The binder covered a patch of an amidohydrolase from an unclassified Mesorhizobium, where a helical stretch presented leucine, methionine and aromatic side chains within a polar, partly basic rim. A 90-residue minibinder lay against this surface with its first and third helices.

Target sequence: MSEPTVAEATESIYASIRADNADIDAHIATLKAAMAREGLKQAVFEPAKLAHNNRAGRKLMQAYFRQRGVTVTFSS

Starting binder sequence: SRAALVAKRAGMLRQIAREAYDVIDEFEGTGQRPSPAVRKALKDLQAELAKVDDMLENGGPGLSAAMLERASLRLFTLLQRLEKAVADQQ

A model of the two together, with the target as the first chain:
């Protein structure tokens, strides 16, 4: 079984958020590892795919992920 | 060190708590009447913020990085619930 790609780990994050952050810390760790394998410094999320899409919620997500070593940016 | 890690995690929790208070203030500033779901989400978030404030102010030798991390996750989750409830009432 291959290790998850950044794209796959990103989709798992969306699913986790929709499921009340089920296993979110494990998914963030998986994303971080995938980012390292792919040489990416930033994880990009689409705001429209999040359950809510406001500035404060995006800032909170960025802060939470940053504490776990993942820099989050948002696509337009 | 253990003390440095706890201090770092406390700082991170304070930042998340500030963001949570900002979200509450933004909703209250709209003047919208909260739906039952929004009212519940606000109550739950505010109750957790009260526990976090107490933990940060009155935490003693038993305060651990793990406790602070769990509180951060709870705030993150409760804030997401509030934001979803607000979006659903629009």
């Amino acid at each position: 079984m291959s290790e998850p790609t950044v794209a796959e780990a990103t989709e798992s994050i969306y699913a986790s958020i929709r499921a009340d952050n089920a296993d979110i810390d494990a998914h963030i760790a998986t994303l971080k590892a995938a980012m390292a394998r792919e040489g990416l410094k930033q994880a990009v999320f689409e705001p429209a795919k999040l359950a809510h899409n406001n500035r404060a919620g995006r800032k909170l997500m960025q802060a939470y992920f940053r504490q776990r070593g993942v820099t989050v940016t948002f696509s337009s | 060190s253990r003390a440095a890690l706890v201090a770092k995690r406390a700082g991170m929790l304070r930042q998340i708590a500030r963001e949570a208070y900002d979200v509450i203030d933004e909703f209250e500033g709209t003047g919208q009447r909260p739906s039952p779901a929004v009212r519940k989400a606000l109550k739950d978030l505010q109750a957790e913020l009260a526990k976090v404030d107490d933990m940060l102010e009155n935490g003693g030798p038993g305060l651990s990085a793990a406790m602070l991390e769990r509180a951060s996750l709870r705030l993150f989750t409760l804030l997401q619930r509030l934001e979803k409830a607000v979006a659903d009432q629009q």

All structures and binding outcomes here were computed predictions, and none was measured experimentally.

## Trial 1: Q15E

Gln15, on the binder's first helix, only grazed target Ala63. With Q15E, predicted binding was far stronger, and this variant became the current lead. Glu15 rested against Ala63, formed a salt bridge with target Arg66 and hydrogen-bonded to target Gln67. The new charge pair probably drove the gain, even though binder Glu19 lost its bridge to target Lys59.

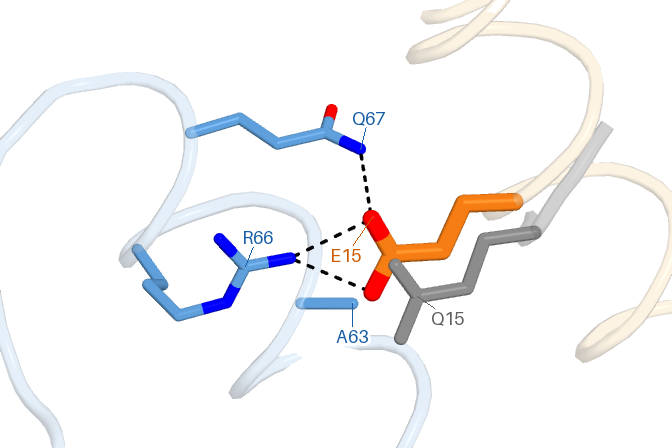
Q15E beside target Ala63, Arg66 and Gln67, with the old side chain gray, the new one orange and target residues blue. Here and below, any dashes link polar atoms that lie close in one sampled model; the description keeps to bonds found in a majority of the models.

## Trial 2: M12E

M12E replaced a first-helix methionine that lay against target Gln67 and made a backbone hydrogen bond to it. The variant ranked worse and was set aside. Glu12 kept both interactions, but binder Phe76 lost touch with target Met61 and Phe65, so the cost may have arisen elsewhere in the interface.

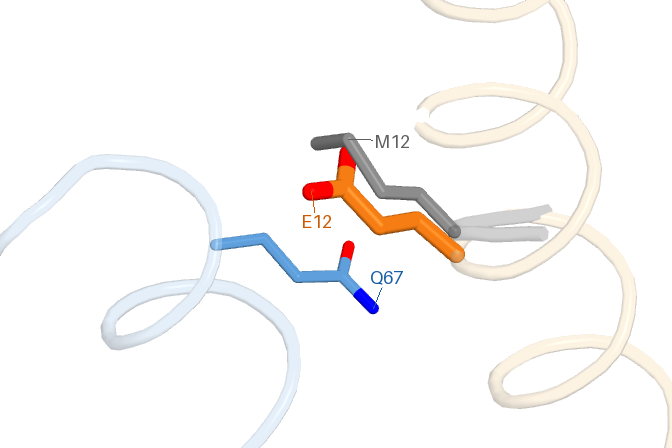
M12E beside target Gln67.

## Trial 3: E19D and R81A

This trial shortened binder Glu19, which leaned on target Lys59 and Leu60, and third-helix Arg81, which paired with target Asp20. The modelled interaction got much weaker. Asp19 merely brushed target Ala63, Ala81 had no lasting contact, and neighbouring first-helix packing loosened. Lost reach, the lost salt bridge or both could have been responsible.

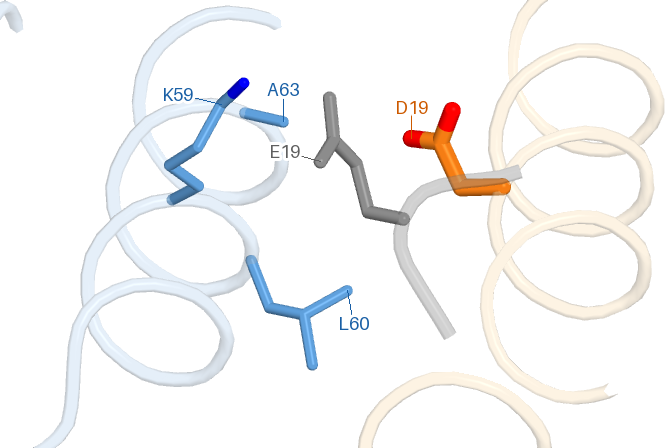
E19D with target Lys59, Leu60 and Ala63.

## Trial 4: M12E and E19L

M12E, next to target Gln67, returned with a replacement of binder Glu19, which lay across target Lys59 and Leu60. The pair scored above the current lead, and both were carried forward. Each new residue kept its predecessor's partners. Since M12E alone had been unfavorable, Leu19 likely supplied the benefit, its nonpolar side chain suiting Leu60 and the hydrocarbon stem of Lys59.

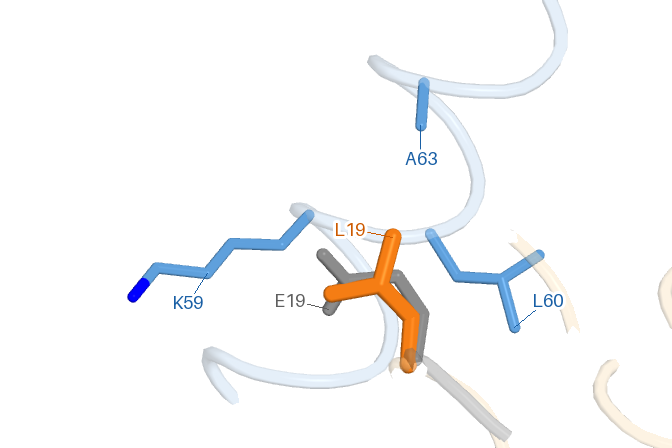
E19L with target Lys59, Leu60 and Ala63.

## Trial 5: S64T

Binder Ser64 sat in a loop with no stable target contact. S64T left the ranking about level and was not kept. The threonine's extra methyl group found no partner on the target either.

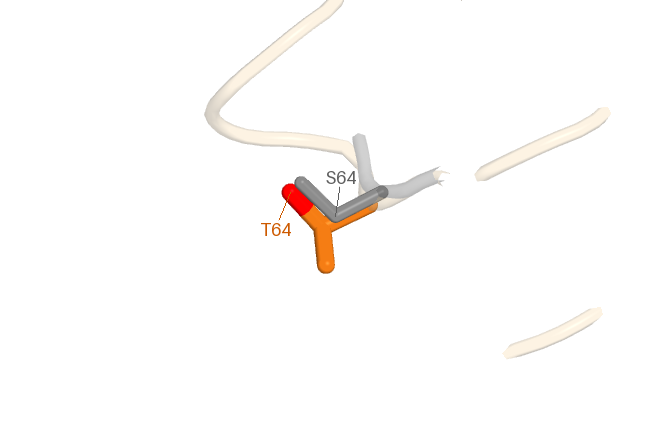
S64T, with no target residue near enough to draw.

## Trial 6: K43R and L79A

Binder Lys43, on the second helix, lay outside the interface, while third-helix Leu79 rested on target Leu60. Together, K43R and L79A were expected to enhance affinity, and both joined the current lead. Arg43 made no persistent target contact, and Ala79 scarcely reached Leu60. The contacts did not explain the gain, and neither replacement was tested alone.

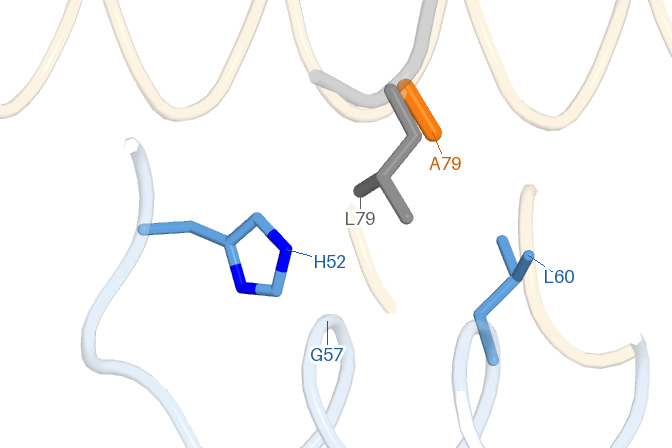
L79A near target His52, Gly57 and Leu60.

## Trial 7: I16W and E83Q

Binder Ile16 nestled among target Leu60, Ala63, Tyr64 and Gln67, while third-helix Glu83 hydrogen-bonded to target His52, Asn54 and the Gly57 backbone. Combining I16W with E83Q made predicted binding far weaker. Trp16 gained a hydrogen bond to Gln67 but lost Ala63, and Gln83 stayed hydrogen-bonded only to Asn54. Binder Glu15 also lost its bridge to target Arg66. The bulky indole may have unsettled the first helix, though the two effects were not separated.

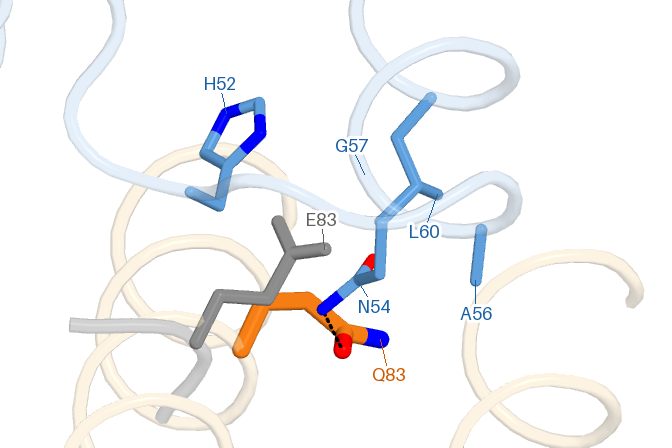
E83Q among target His52, Asn54, Ala56, Gly57 and Leu60.

## Trial 8: S72A

Ser72, on the binder's third helix, skimmed target Tyr64 and Arg68. S72A scored alongside the current lead, which stayed in place. Ala72 still brushed Tyr64, suggesting that the hydroxyl had contributed little.

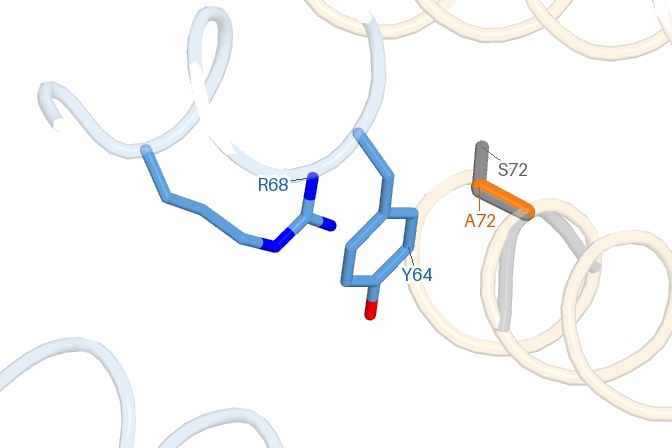
S72A near target Tyr64 and Arg68.

## Trial 9: I16L

I16L moved the branch point of the binder side chain lying against target Leu60, Ala63, Tyr64 and Gln67. Predicted binding hardly changed. Leu16 lost Leu60 but held the rest, so a similarly sized aliphatic residue apparently served as well.

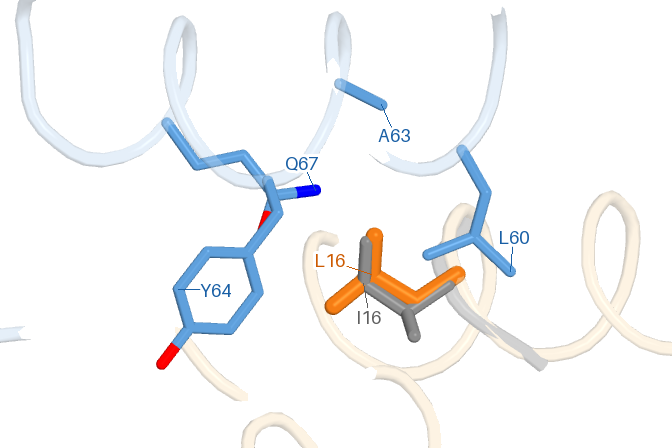
I16L among target Leu60, Ala63, Tyr64 and Gln67.

## Trial 10: E26K

First-helix Glu26 touched target Asn54 and Ala56 and hydrogen-bonded to the target backbone at Arg55 and Ala56. Reversing its charge with E26K left the modelled interaction about as strong. Lys26 retained only the Asn54 contact. The lost bonds may have been worth little because water could satisfy the same groups.

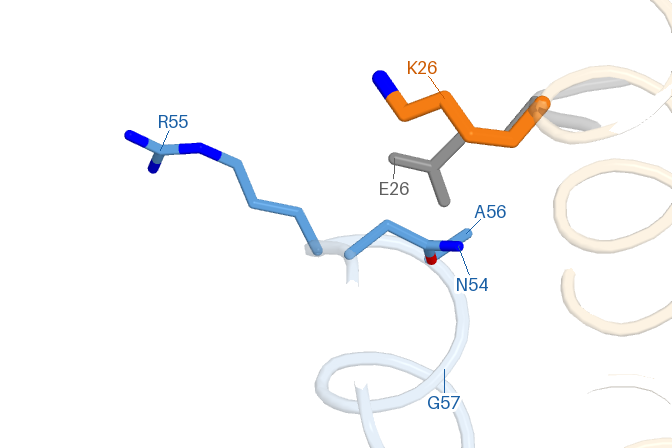
E26K beside target Asn54, Arg55, Ala56 and Gly57.

## Trial 11: E12Q

E12Q neutralized binder Glu12, which met target Gln67 through packing and a backbone hydrogen bond. No real change in affinity was expected. Gln12 preserved both interactions, neither of which required a charge.

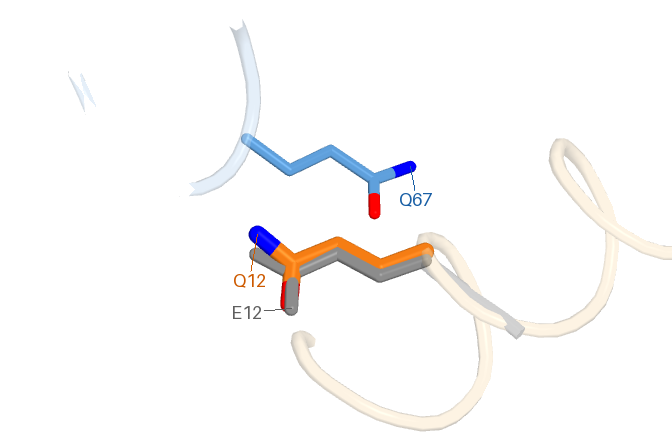
E12Q beside target Gln67.

## Trial 12: E15D and K84R

Binder Glu15 engaged target Ala63, Arg66 and Gln67, and third-helix Lys84 touched target Ala51. With E15D and K84R, the design ranked about the same. The shorter Asp15 lost the salt bridge and only grazed Gln67, while Arg84 hydrogen-bonded to the backbone of target Ile17. A gain may have offset a loss, but neither was isolated.

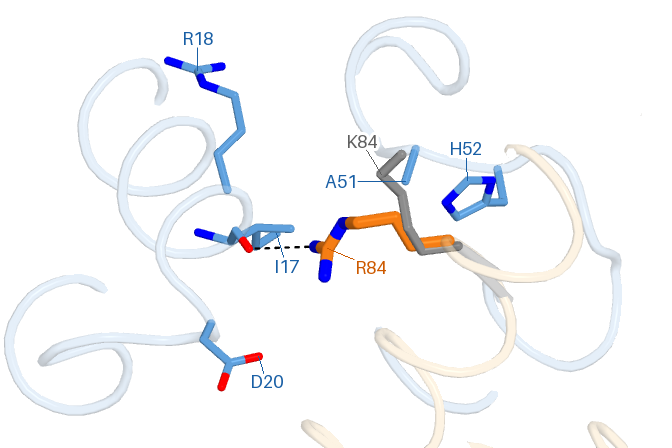
K84R with target Ile17, Arg18, Asp20, Ala51 and His52.

## Trial 13: I16L and E83L

I16L, facing target Leu60, Ala63, Tyr64 and Gln67, was paired with a replacement of binder Glu83, the hydrogen-bonding partner of target His52, Asn54 and Gly57. Predicted binding held roughly steady. Leu16 kept the isoleucine's partners, while Leu83 simply leaned on Asn54. The glutamate's bonds thus seemed dispensable here, which cast more suspicion on the tryptophan in trial 7.

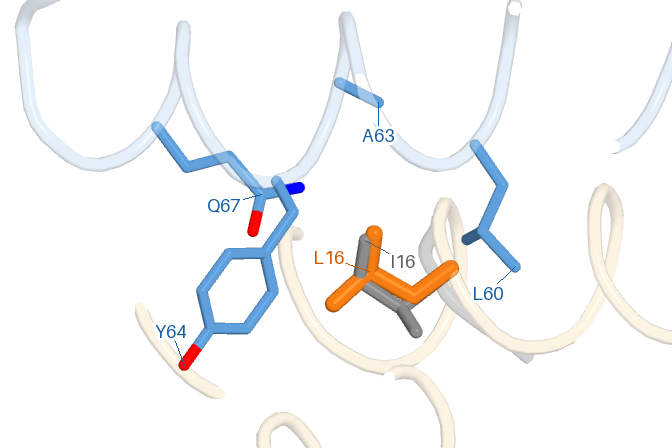
I16L with target Leu60, Ala63, Tyr64 and Gln67.

## Trial 14: V23K and A87L

First-helix Val23 sat against target Ala56, and third-helix Ala87 lightly touched target Ala51. Enlarging both gave a variant that scored below the current lead. Lys23 and Leu87 kept those contacts, but binder Glu26 lost its hold on target Asn54 and the adjoining backbone. A long, charged lysine may have fitted poorly against Ala56, although Leu87 could have shared the blame.

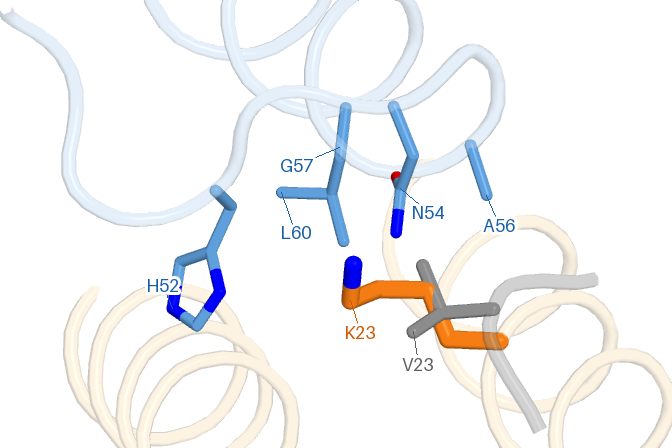
V23K near target His52, Asn54, Ala56, Gly57 and Leu60.

## Trial 15: E12Q and I16L

This trial combined conservative replacements at binder Glu12, beside target Gln67, and binder Ile16, over the target's Leu60 and Tyr64 patch. The ranking barely moved. Gln12 held Gln67 and Leu16 let go of Leu60, much as each had done alone.

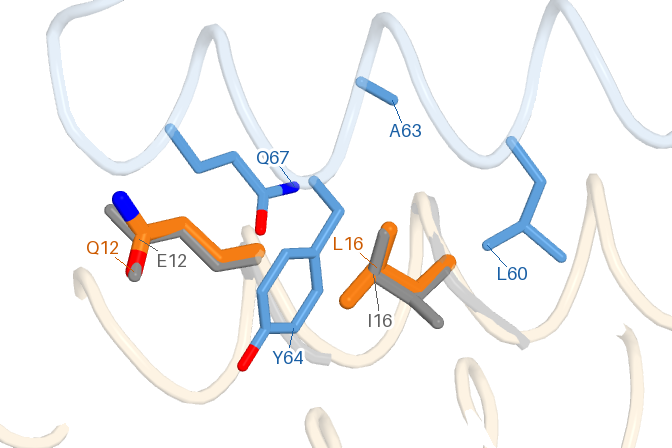
I16L and E12Q with target Leu60, Ala63, Tyr64 and Gln67.

## Trial 16: E28R and M55E

Binder Glu28 and Met55, on the first and second helices, had no sustained target contacts. E28R with M55E was expected to leave affinity essentially unchanged. Neither new residue engaged the target, presumably why the altered charges mattered little.

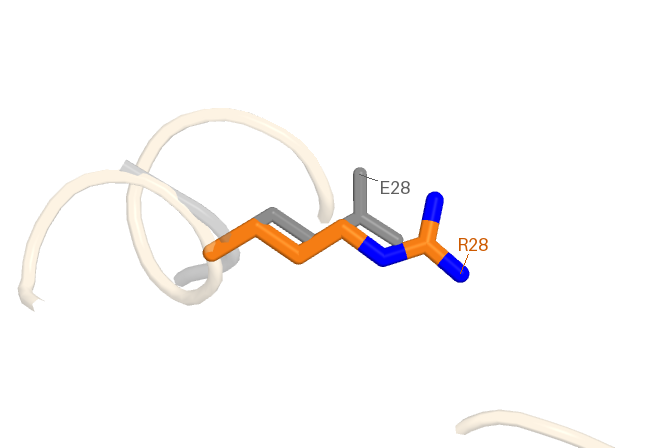
E28R, with no target residue within drawing range.

## Trial 17: E26S and F76Y

Binder Glu26 lay along target Asn54 to Ala56, while third-helix Phe76 sat among target Asn21, Leu60, Met61, Tyr64 and Phe65. E26S with F76Y scored about level with the current lead. Ser26 hydrogen-bonded to Asn54, and Tyr76 kept all the ring's partners, suggesting that the site accepted a hydroxyl without obvious benefit.

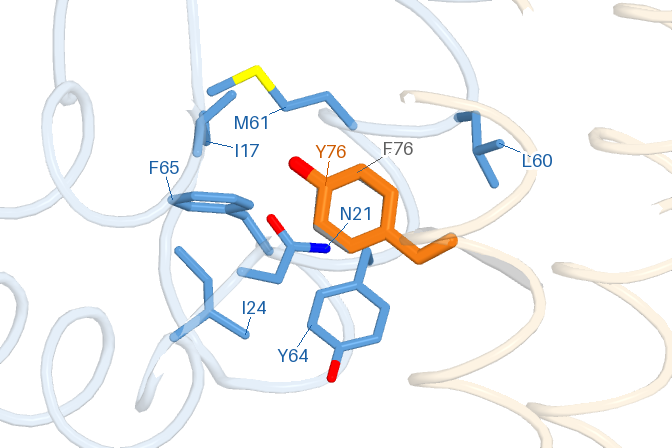
F76Y among target Asn21, Leu60, Met61, Tyr64 and Phe65.

## Trial 18: A17S

A17S added a hydroxyl to binder Ala17, a first-helix residue without a regular target partner. The modelled interaction was much the same. Ser17 likewise stayed out of the interface.

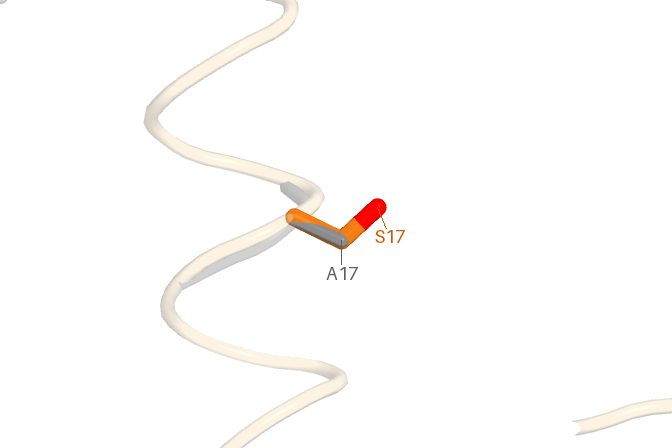
A17S, with no target residue close enough to show.

## Trial 19: E26D

E26D shortened the binder glutamate that reached target Asn54 and the backbone of Arg55 and Ala56. Predicted binding was comparable, and the current lead stood. Asp26 only skimmed those residues, again implying that this position's hydrogen bonds added little.

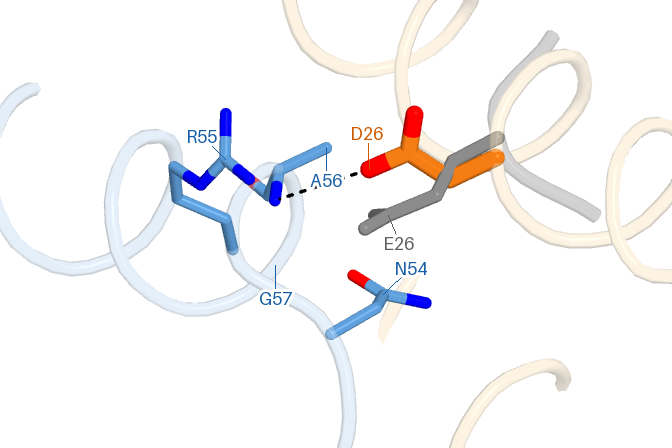
E26D beside target Asn54, Arg55, Ala56 and Gly57.

## What the predictions favored

The best design was that of trial 6, carrying M12E, Q15E, E19L, K43R and L79A. It ranked far better than the start, and its interface was predicted with confidence.

Final binder sequence: SRAALVAKRAGELREIARLAYDVIDEFEGTGQRPSPAVRKALRDLQAELAKVDDMLENGGPGLSAAMLERASLRLFTLAQRLEKAVADQQ

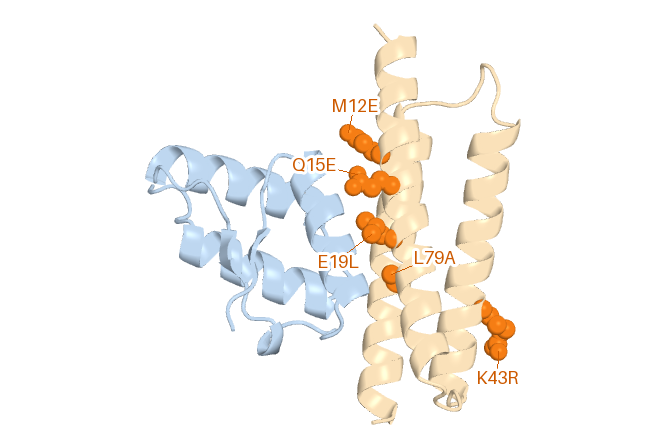
The final complex, with the target pale blue, the binder pale orange and side chains that differ from the start as orange spheres.

On the binder's first helix, the predictions favored glutamate at 15 to reach target Arg66, isoleucine or leucine at 16, and leucine at 19 against target Lys59 and Leu60, with a compact valine retained at 23. On the third helix, an aromatic ring at 76 covered the hydrophobic patch, Thr77 and Gln80 hydrogen-bonded to target Asn21, and Arg81 paired with target Asp20, though none of these was tested alone. Binder position 26 was permissive, 12 accepted glutamate or glutamine once Leu19 was present, and 83 tolerated leucine alongside I16L.

The combinations to avoid, by these predictions, were aspartate at 19 with loss of Arg81, tryptophan at 16 with glutamine at 83, and, less severely, lysine at 23 with leucine at 87.